Designing a nanobody against mitochondrial glutaredoxin-5

A threonine on a helix of the target is the meeting point of this interface: the starting nanobody reaches it from its framework and from the binding loops CDR2 and CDR3. The target is mitochondrial monothiol glutaredoxin-5 from Dikarya. All structures and outcomes here are computed from models of the complex, not measured.

Target sequence: MSLFRSATQTLRSPLIQPLRSSSLAAYSSTRLFHQTASRFALAPAERKKIDDAVHAHPVVVFMKGTPEVPQCGFSRAVVQILQVQGVKPECLKTYNVLEDSALREGIKDYSAWPTIPQLFVAGDFQGGADLALSMHTSGELEEVLTKAGALIEPATPPAGTTEQK

Starting nanobody: QLQLQESGPGLVKPSETLSLTCTVSGGSIDAGLYLWSWIRQPPGKGLEWIGHILVGVGTTYNPSLENRVTISVDTSKNQFSLKLSSVTAADTAVYYCARGPFSKRAREYPDYRGQGTLVTVSS

Structure prediction before any mutation:
């Protein structure tokens, strides 16, 4: 059982708006008061659990299904992108949100992003499948993965002959 | 064996929209994870990548063209298309559609490419 089932049990049905707009501007602006973000309030303890999870591994993906059996094309695309980038298996942690509905809704609140999958690198939200593809194509994804130490290191020649062995 | 064939008008007037279609045969456009690309070669110049689509996910465009280009797919016809708006003589080129493996260097070397079609922008 994942840590996120506990977060689920403390979340109540949110004040569904017409609660309104998302921080990504995907939600209606009818959410009350001065909130420009469209997030629902996630309890501090539940936010902490999610925050710990996204920081526990260099690469964290919230997806439908697993890397071995993805349950949607978007989720498959993200894990395939990471595979072709050469992400080390020990650096990748995935969460199957189809098994934990509170996690599925909690991660959307945490990231202010309305869809699954969600990619985090070194604790920073990078986006979903379309942004991961754009970053892959531009070379930016390789850069952030390198900084996180998540990529399989290419072979390099010895720096000097006397100290290698 | 997979084949790609470009089709569309060979002559386009300035300020109009260039529209090309790539018909894919010998394989399904939505099978697997492949990048379906448009590439062009202006006369006397090298190849220029226009953009690509990952079916079901999204598109990525050359930043120099992104405000004028749209790539789309029609899986029922096994086709993908290019629209380039507001064309000028600088858009005269041989246009190719291509498929590339989903790899780290996705824009570099397609594994299948059409024979190309010349599009001339002229009044």
């Amino acid at each position: 059982m994942s840590l996120f089932r506990s977060a689920t049990q403390t979340l109540r049905s949110p004040l569904i708006q017409p609660l309104r707009s998302s921080s990504l501007a995907a939600y209606s602006s009818t959410r009350l008061f001065h909130q420009t973000a469209s997030r629902f309030a996630l309890a501090p303890a539940e936010r902490k659990k999610i925050d710990d999870a996204v920081h526990a591994h260099p690469v964290v993906v919230f997806m439908k299904g697993t890397p071995e059996v993805p349950q949607c094309g978007f989720s498959r695309a993200v894990v395939q992108i990471l595979q072709v980038q050469g992400v080390k298996p020990e650096c990748l942690k995935t969460y199957n949100v189809l098994e934990d509905s509170a996690l599925r809704e909690g991660i959307k609140d945490y990231s202010a992003w309305p869809t699954i999958p969600q990619l985090f690198v070194a604790g920073d939200f990078q986006g979903g499948a379309d942004l991961a593809l754009s970053m892959h194509t531009s070379g930016e994804l390789e850069e952030v993965l390198t900084k996180a130490g998540a990529l399989i290191e290419p072979a390099t020649p010895p720096a000097g002959t006397t100290e290698q062995k | 064996q997979l084949q790609l064939q470009e089709s569309g008008p060979g002559l386009v007037k300035p300020s109009e929209t260039l529209s090309l279609t790539c018909t894919v045969s010998g394989g399904s456009i939505d099978a697997g994870l492949y990048l379906w690309s448009w590439i062009r070669q202006p006369p006397g110049k090298g190849l220029e990548w226009i953009g690509h689509i990952l079916v079901g996910v999204g598109t990525t465009y050359n930043p120099s063209l992104e405000n004028r280009v749209t790539i789309s797919v029609d899986t029922s016809k096994n086709q993908f298309s290019l629209k380039l708006s507001s064309v000028t003589a600088a858009d005269t080129a041989v246009y190719y559609c291509a498929r590339g493996p989903f790899s780290k260097r996705a824009r570099e070397y397609p594994d299948y490419r059409g024979q190309g079609t010349l599009v001339t922008v002229s009044s």

Numbering is sequential along each chain and follows no antibody scheme. The threonine is the target's Thr137, which touches the binder's Trp49, His52, Thr60 and Arg107. Each step makes one or more replacements in the reference, the best design so far, and is compared with it.

Step 1. Phe102Trp, in the binder's CDR3, is expected to reduce affinity. The phenylalanine lies against the target's Gln80, Ile81, Val84, Leu133 and His136, a largely nonpolar patch formed by helices. Tryptophan cannot be placed reliably, perhaps because its double ring is too large. The starting design remains the reference.

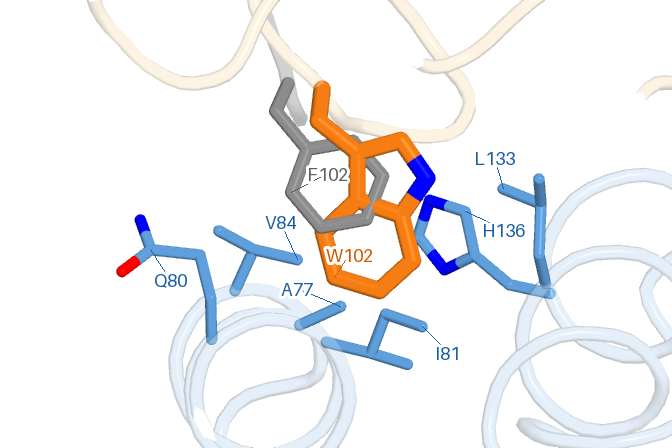
Phe102Trp overlaid on the earlier pose near target Gln80, Ile81 and His136, with the old side chain gray, the new one orange and target residues blue. Throughout, dashed lines are the polar contacts of just the one model drawn; some don't hold up in repeat predictions, and the text doesn't count them.

Step 2. With Leu35Phe in CDR1, the modelled interaction gets weaker. Leucine only grazes the target's Leu133, and the variant has no dependable binding geometry. So slight a contact does not explain the loss. Leucine stays.

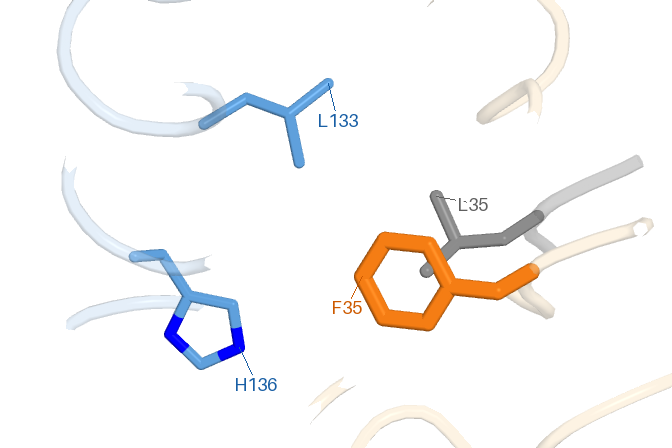
Leu35Phe beside target Leu133 and His136.

Step 3. Gly58Leu + Lys104His is expected to reduce affinity, and neither is kept. Gly58 in CDR2 just brushes the target's Leu133. Lys104 in CDR3 forms a salt bridge with the target's Glu142 and a hydrogen bond to the backbone of its Gln85. A shorter, mostly neutral histidine might struggle to do the same, but the variant's placement is uncertain and either replacement could be responsible.

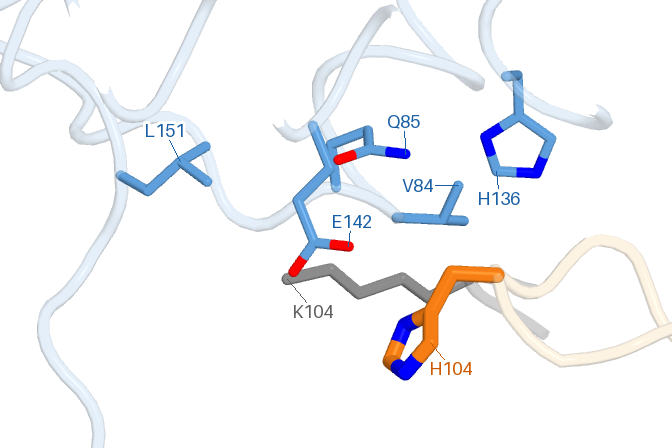
Lys104His overlaid on the earlier pose, with target Gln85 and Glu142.

Step 4. His52Thr + Phe102Thr weakens the modelled interaction, leaving the reference unchanged. His52 in CDR2 rests on the target's Thr137 and hydrogen-bonds to it, while Phe102 covers the patch around target Ile81. Small polar side chains plausibly fill both places less well, though the model yields no trustworthy arrangement and the effects cannot be separated.

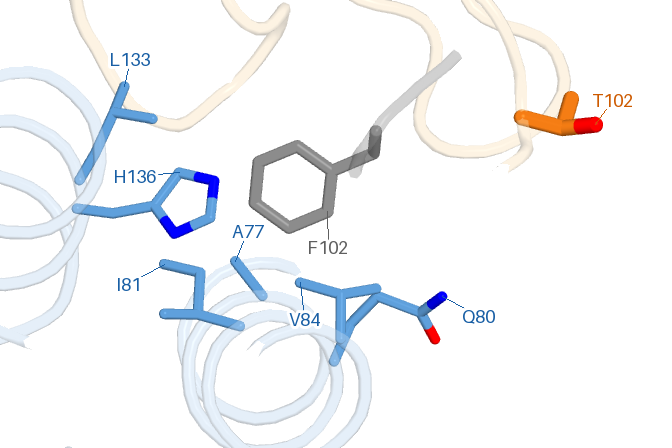
Phe102Thr overlaid on the earlier pose, among target Gln80, Ile81 and His136.

Step 5. Thr60Val in CDR2 is expected to enhance affinity greatly. Threonine contacts the target's Thr137; valine keeps that contact and adds Leu133 and Ser134. The side chains have nearly the same shape, with a methyl in place of a hydroxyl, so the gain probably comes from offering a nonpolar surface to the target's leucine. This variant becomes the reference.

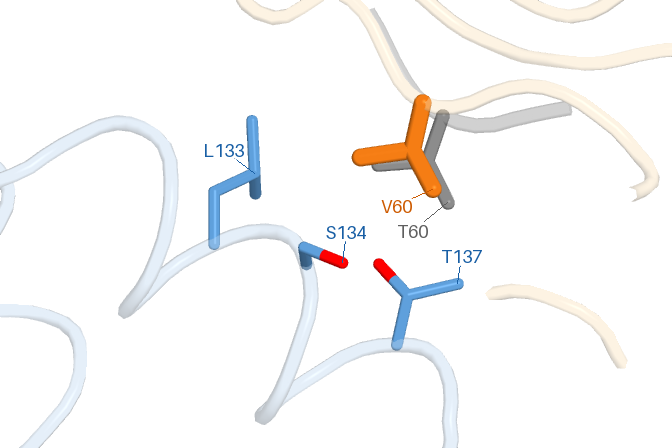
Thr60Val against target Leu133, Ser134 and Thr137.

Step 6. Gly58Leu, now alone, makes the modelled interaction much weaker. Glycine has only a glancing contact with target Leu133, and with leucine the prediction fails to settle on a binding position. The loop may need glycine's small size or unusual backbone freedom, which could also have mattered in step 3. Glycine is retained.

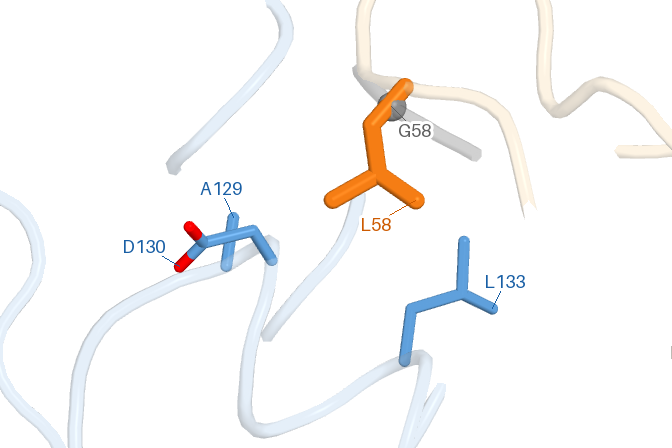
Gly58Leu near target Ala129, Asp130 and Leu133.

Step 7. Val57Leu in CDR2 is expected to reduce affinity sharply. In the current reference, valine sits against the target's Ala77 and Ala129, and leucine reaches Phe74 and Leu133 as well. Elsewhere, binder Phe102 gains target Leu133, while binder Val60 loses Ser134. The added contacts do not account for the result, although the extra bulk may disturb the neighbouring fit. Valine stays.

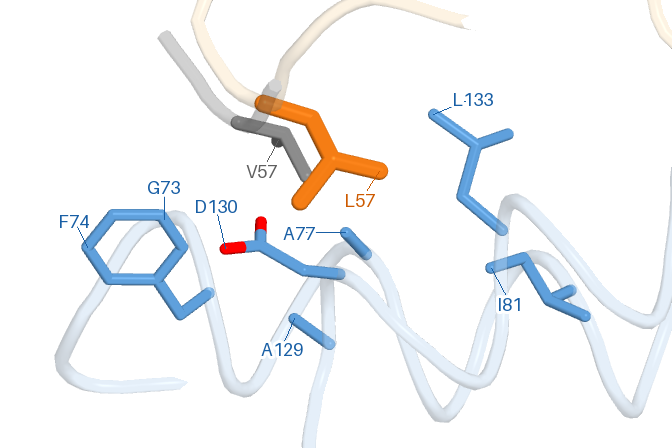
Val57Leu among target Phe74, Ala77, Ala129 and Leu133.

Step 8. Phe102Asn gives a much weaker modelled interaction and is dropped. Phenylalanine here touches the target's Gln80, Ile81 and His136, whereas asparagine has no reliable placement. A small polar amide is probably a poor partner for the hydrocarbon side chain of Ile81.

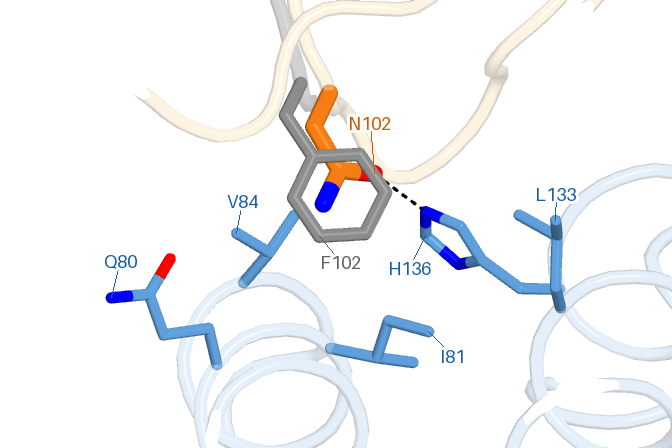
Phe102Asn with target Gln80, Ile81 and His136.

Step 9. Phe102Leu makes the modelled interaction much stronger. Leucine holds on to the target's Gln80 and Ile81 but gives up His136, and binder Lys104 stops leaning on target Gln85. The contacts alone do not explain the gain. Taken with the tryptophan and asparagine results, it suggests that this patch prefers a nonpolar side chain of moderate size. Leu102 joins Val60 in the reference.

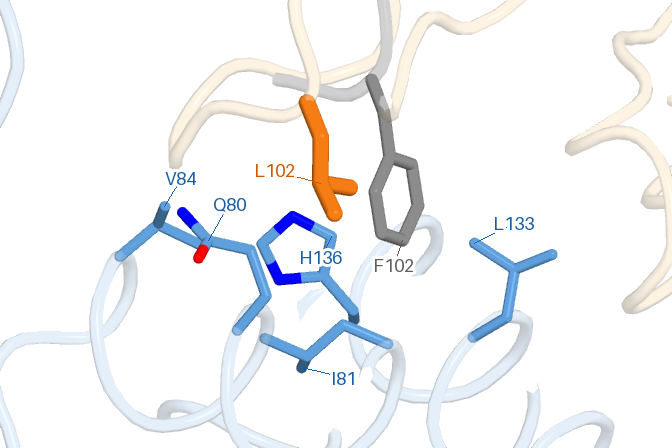
Phe102Leu facing target Gln80, Ile81, Val84 and His136.

Step 10. Val60Thr, a return to the starting residue, is expected to reduce affinity. Threonine still meets the target's Ser134 and Thr137 but loses Leu133. This supports the idea that valine's advantage lies in nonpolar contact with that leucine, and Val60 remains.

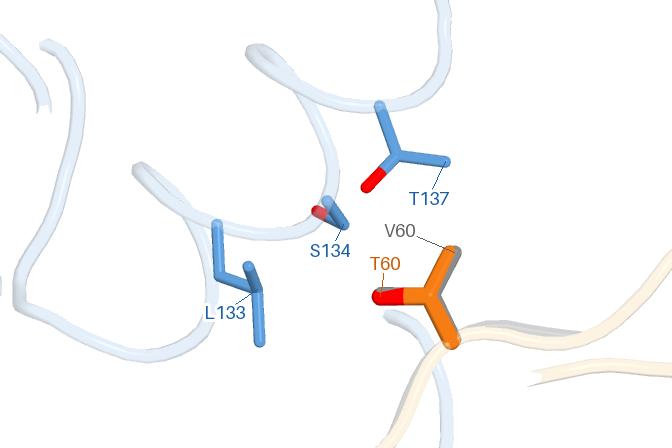
Val60Thr beside target Leu133, Ser134 and Thr137.

Step 11. After Lys104Gln, the modelled interaction gets weaker. Glutamine touches the target's Gln85 and Glu142, but the salt bridge to Glu142 becomes a hydrogen bond from a neutral side chain. The backbone hydrogen bond between binder Ser103 and target His136 also disappears. Either change could contribute, and the reference keeps lysine.

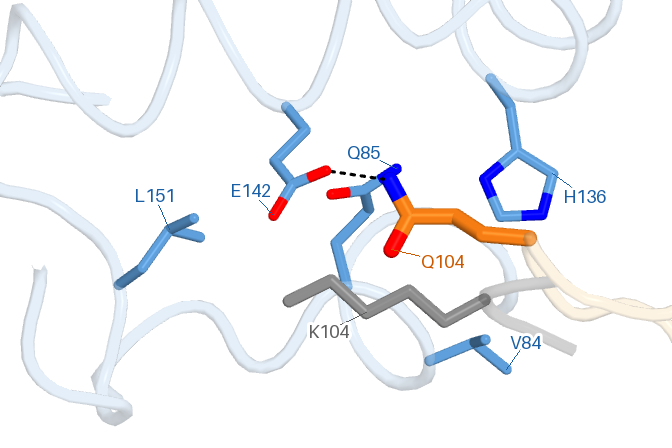
Lys104Gln near target Gln85, His136 and Glu142.

Step 12. Ser103Leu in CDR3 leaves predicted affinity about the same. The hydrogen bond to target His136 survives, and binder Lys104 regains contact with target Gln85. Position 103 bonds through its backbone, which probably explains why it tolerates such a different side chain. Serine is kept.

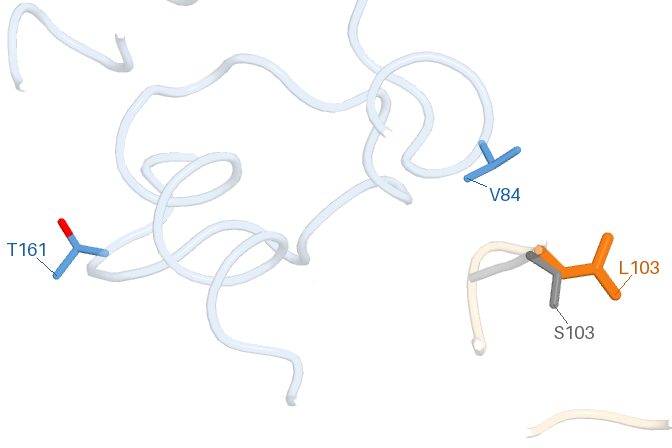
Ser103Leu with target Val84 and Thr161.

Step 13. Val60His is expected to reduce affinity substantially. Histidine retains the target's Leu133 and Ser134 but loses Thr137. Binder Arg107 loses Thr137 too, although Lys104 picks up target Gln85. The larger, polar ring seems to spoil the fit around the central threonine, and the reference is unchanged.

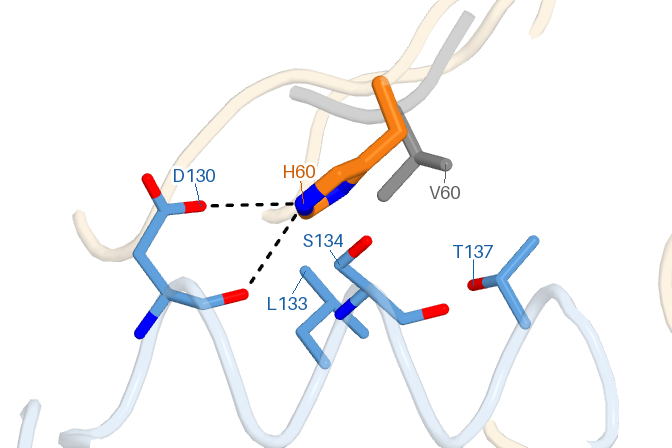
Val60His near target Leu133, Ser134 and Thr137.

Step 14. Ala106Pro + Pro110Phe, both in CDR3, is expected to enhance affinity. Where alanine only skims the target's His136 and Thr137, proline settles against both, and its ring may also stiffen the loop. Pro110 has no lasting target contact, and phenylalanine there just reaches Thr161 and Glu163 in a target loop. Binder Leu33 gains target Ala77, while Lys104 loses its close contact with target Glu142. The credit belongs to the pair, and both enter the reference.

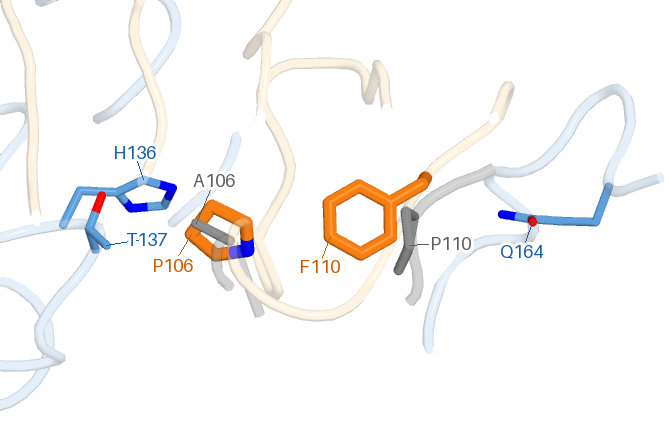
Ala106Pro + Pro110Phe with target His136, Thr137 and Gln164.

Step 15. With Phe110Leu, the modelled interaction is essentially unchanged. The faint contacts with target Thr161 and Glu163 vanish and binder Leu33 loses target Ala77, while Lys104 gains a hydrogen bond to the target's Gln85 backbone. The aromatic ring appears dispensable, which hints, without proving it, that Pro106 matters more in step 14. Phe110 stays.

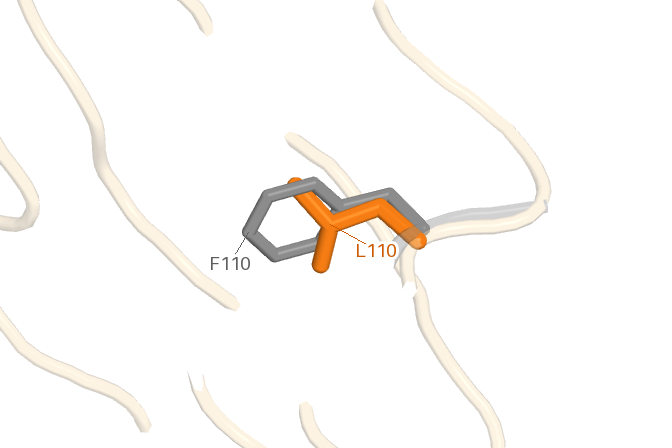
Phe110Leu, with the old binder overlaid on the new pose and no target residue close enough to draw.

Step 16. Val60Gln + Lys104Phe weakens the modelled interaction greatly. Glutamine keeps target Leu133 and Ser134 and hydrogen-bonds to the serine but, like histidine, loses Thr137. Lys104 by now only brushes the target's Val84, Gln85, His136 and Glu142; phenylalanine retains just the light contacts with Val84 and His136. The binder also shifts on the target. Neither replacement can be blamed alone, and neither is kept.

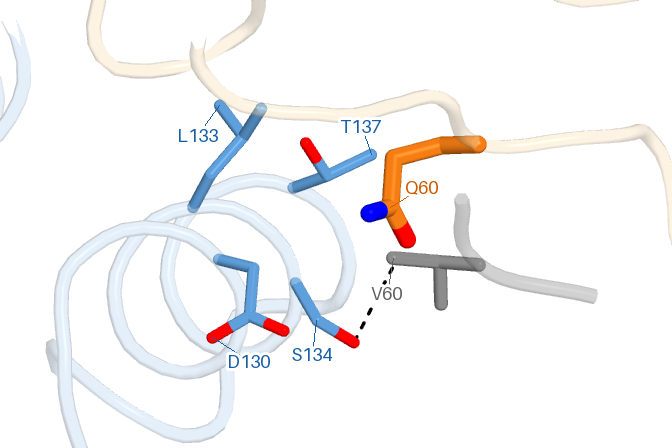
Val60Gln beside target Leu133, Ser134 and Thr137.

Step 17. Gly56Trp + Tyr112Lys has little effect on expected affinity. Position 56 in CDR2 merely grazes target Phe74 with either residue, and position 112 in CDR3 gives up a marginal contact with target Glu163. Both seem to lie at the rim, where even drastic replacements can matter little. The reference stands.

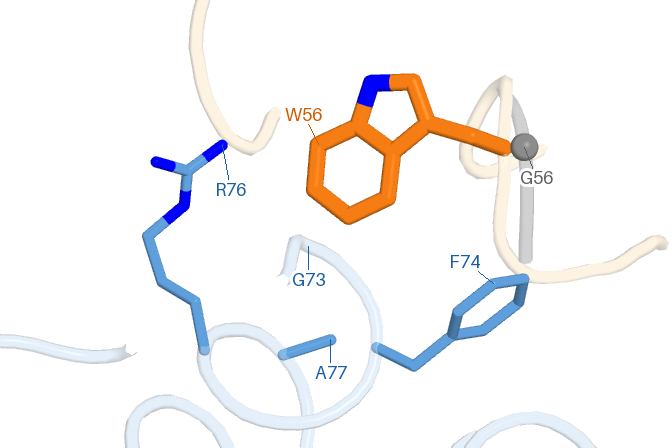
Gly56Trp near target Gly73, Phe74, Arg76 and Ala77.

Step 18. Val57Lys + Arg107Tyr is expected to reduce affinity by a wide margin. Lysine leaves valine's partner, target Ala129, for Gly73 and Phe74, while tyrosine rests on target Thr137 as arginine does. The binder moves, and its Leu33 loses target Ala77. Given step 7, a long side chain at position 57 is a plausible cause, but the tyrosine is not tested separately. Both are discarded.

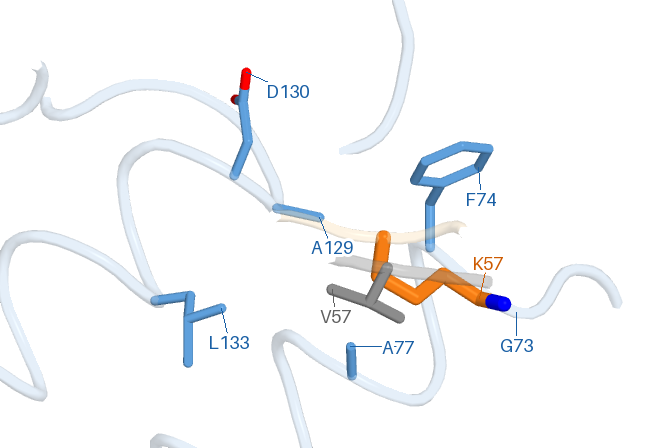
Val57Lys among target Gly73, Phe74, Ala77 and Ala129.

The best design overall is the reference from step 14, carrying Thr60Val + Phe102Leu + Ala106Pro + Pro110Phe. Its modelled interaction is much stronger than that of the start, and its interface is predicted with confidence.

Final nanobody: QLQLQESGPGLVKPSETLSLTCTVSGGSIDAGLYLWSWIRQPPGKGLEWIGHILVGVGTVYNPSLENRVTISVDTSKNQFSLKLSSVTAADTAVYYCARGPLSKRPREYFDYRGQGTLVTVSS

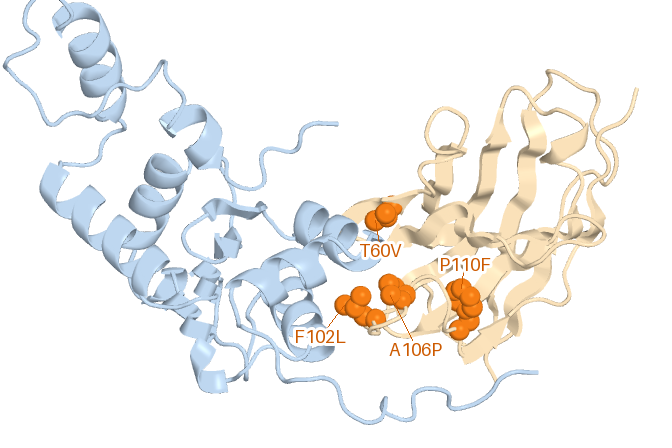
The whole final complex, with the target pale blue, the binder pale orange and side chains that differ from the start as orange spheres.

Against this target, the predictions favor compact nonpolar side chains fitted closely to the helices. Valine at binder position 60 covers the target's Leu133, Ser134 and Thr137, and leucine at 102 meets its Gln80 and Ile81. Around target Thr137 sit the binder's Trp49, hydrogen-bonding His52, Arg107 and Pro106, the last favored as part of a pair. The binder's Leu33, Leu54 and Val57 extend the nonpolar contact. Position 103 supplies a backbone hydrogen bond to target His136, and lysine is preferred to glutamine at 104, near target Glu142.

The predictions disfavor polar side chains at binder positions 60 and 102, tryptophan at 102, and extra bulk at 35, 57 or 58, while 56, 103, 110 and 112 tolerate the replacements tried. Size and polarity appear to be better guides here than how much of the target a side chain touches.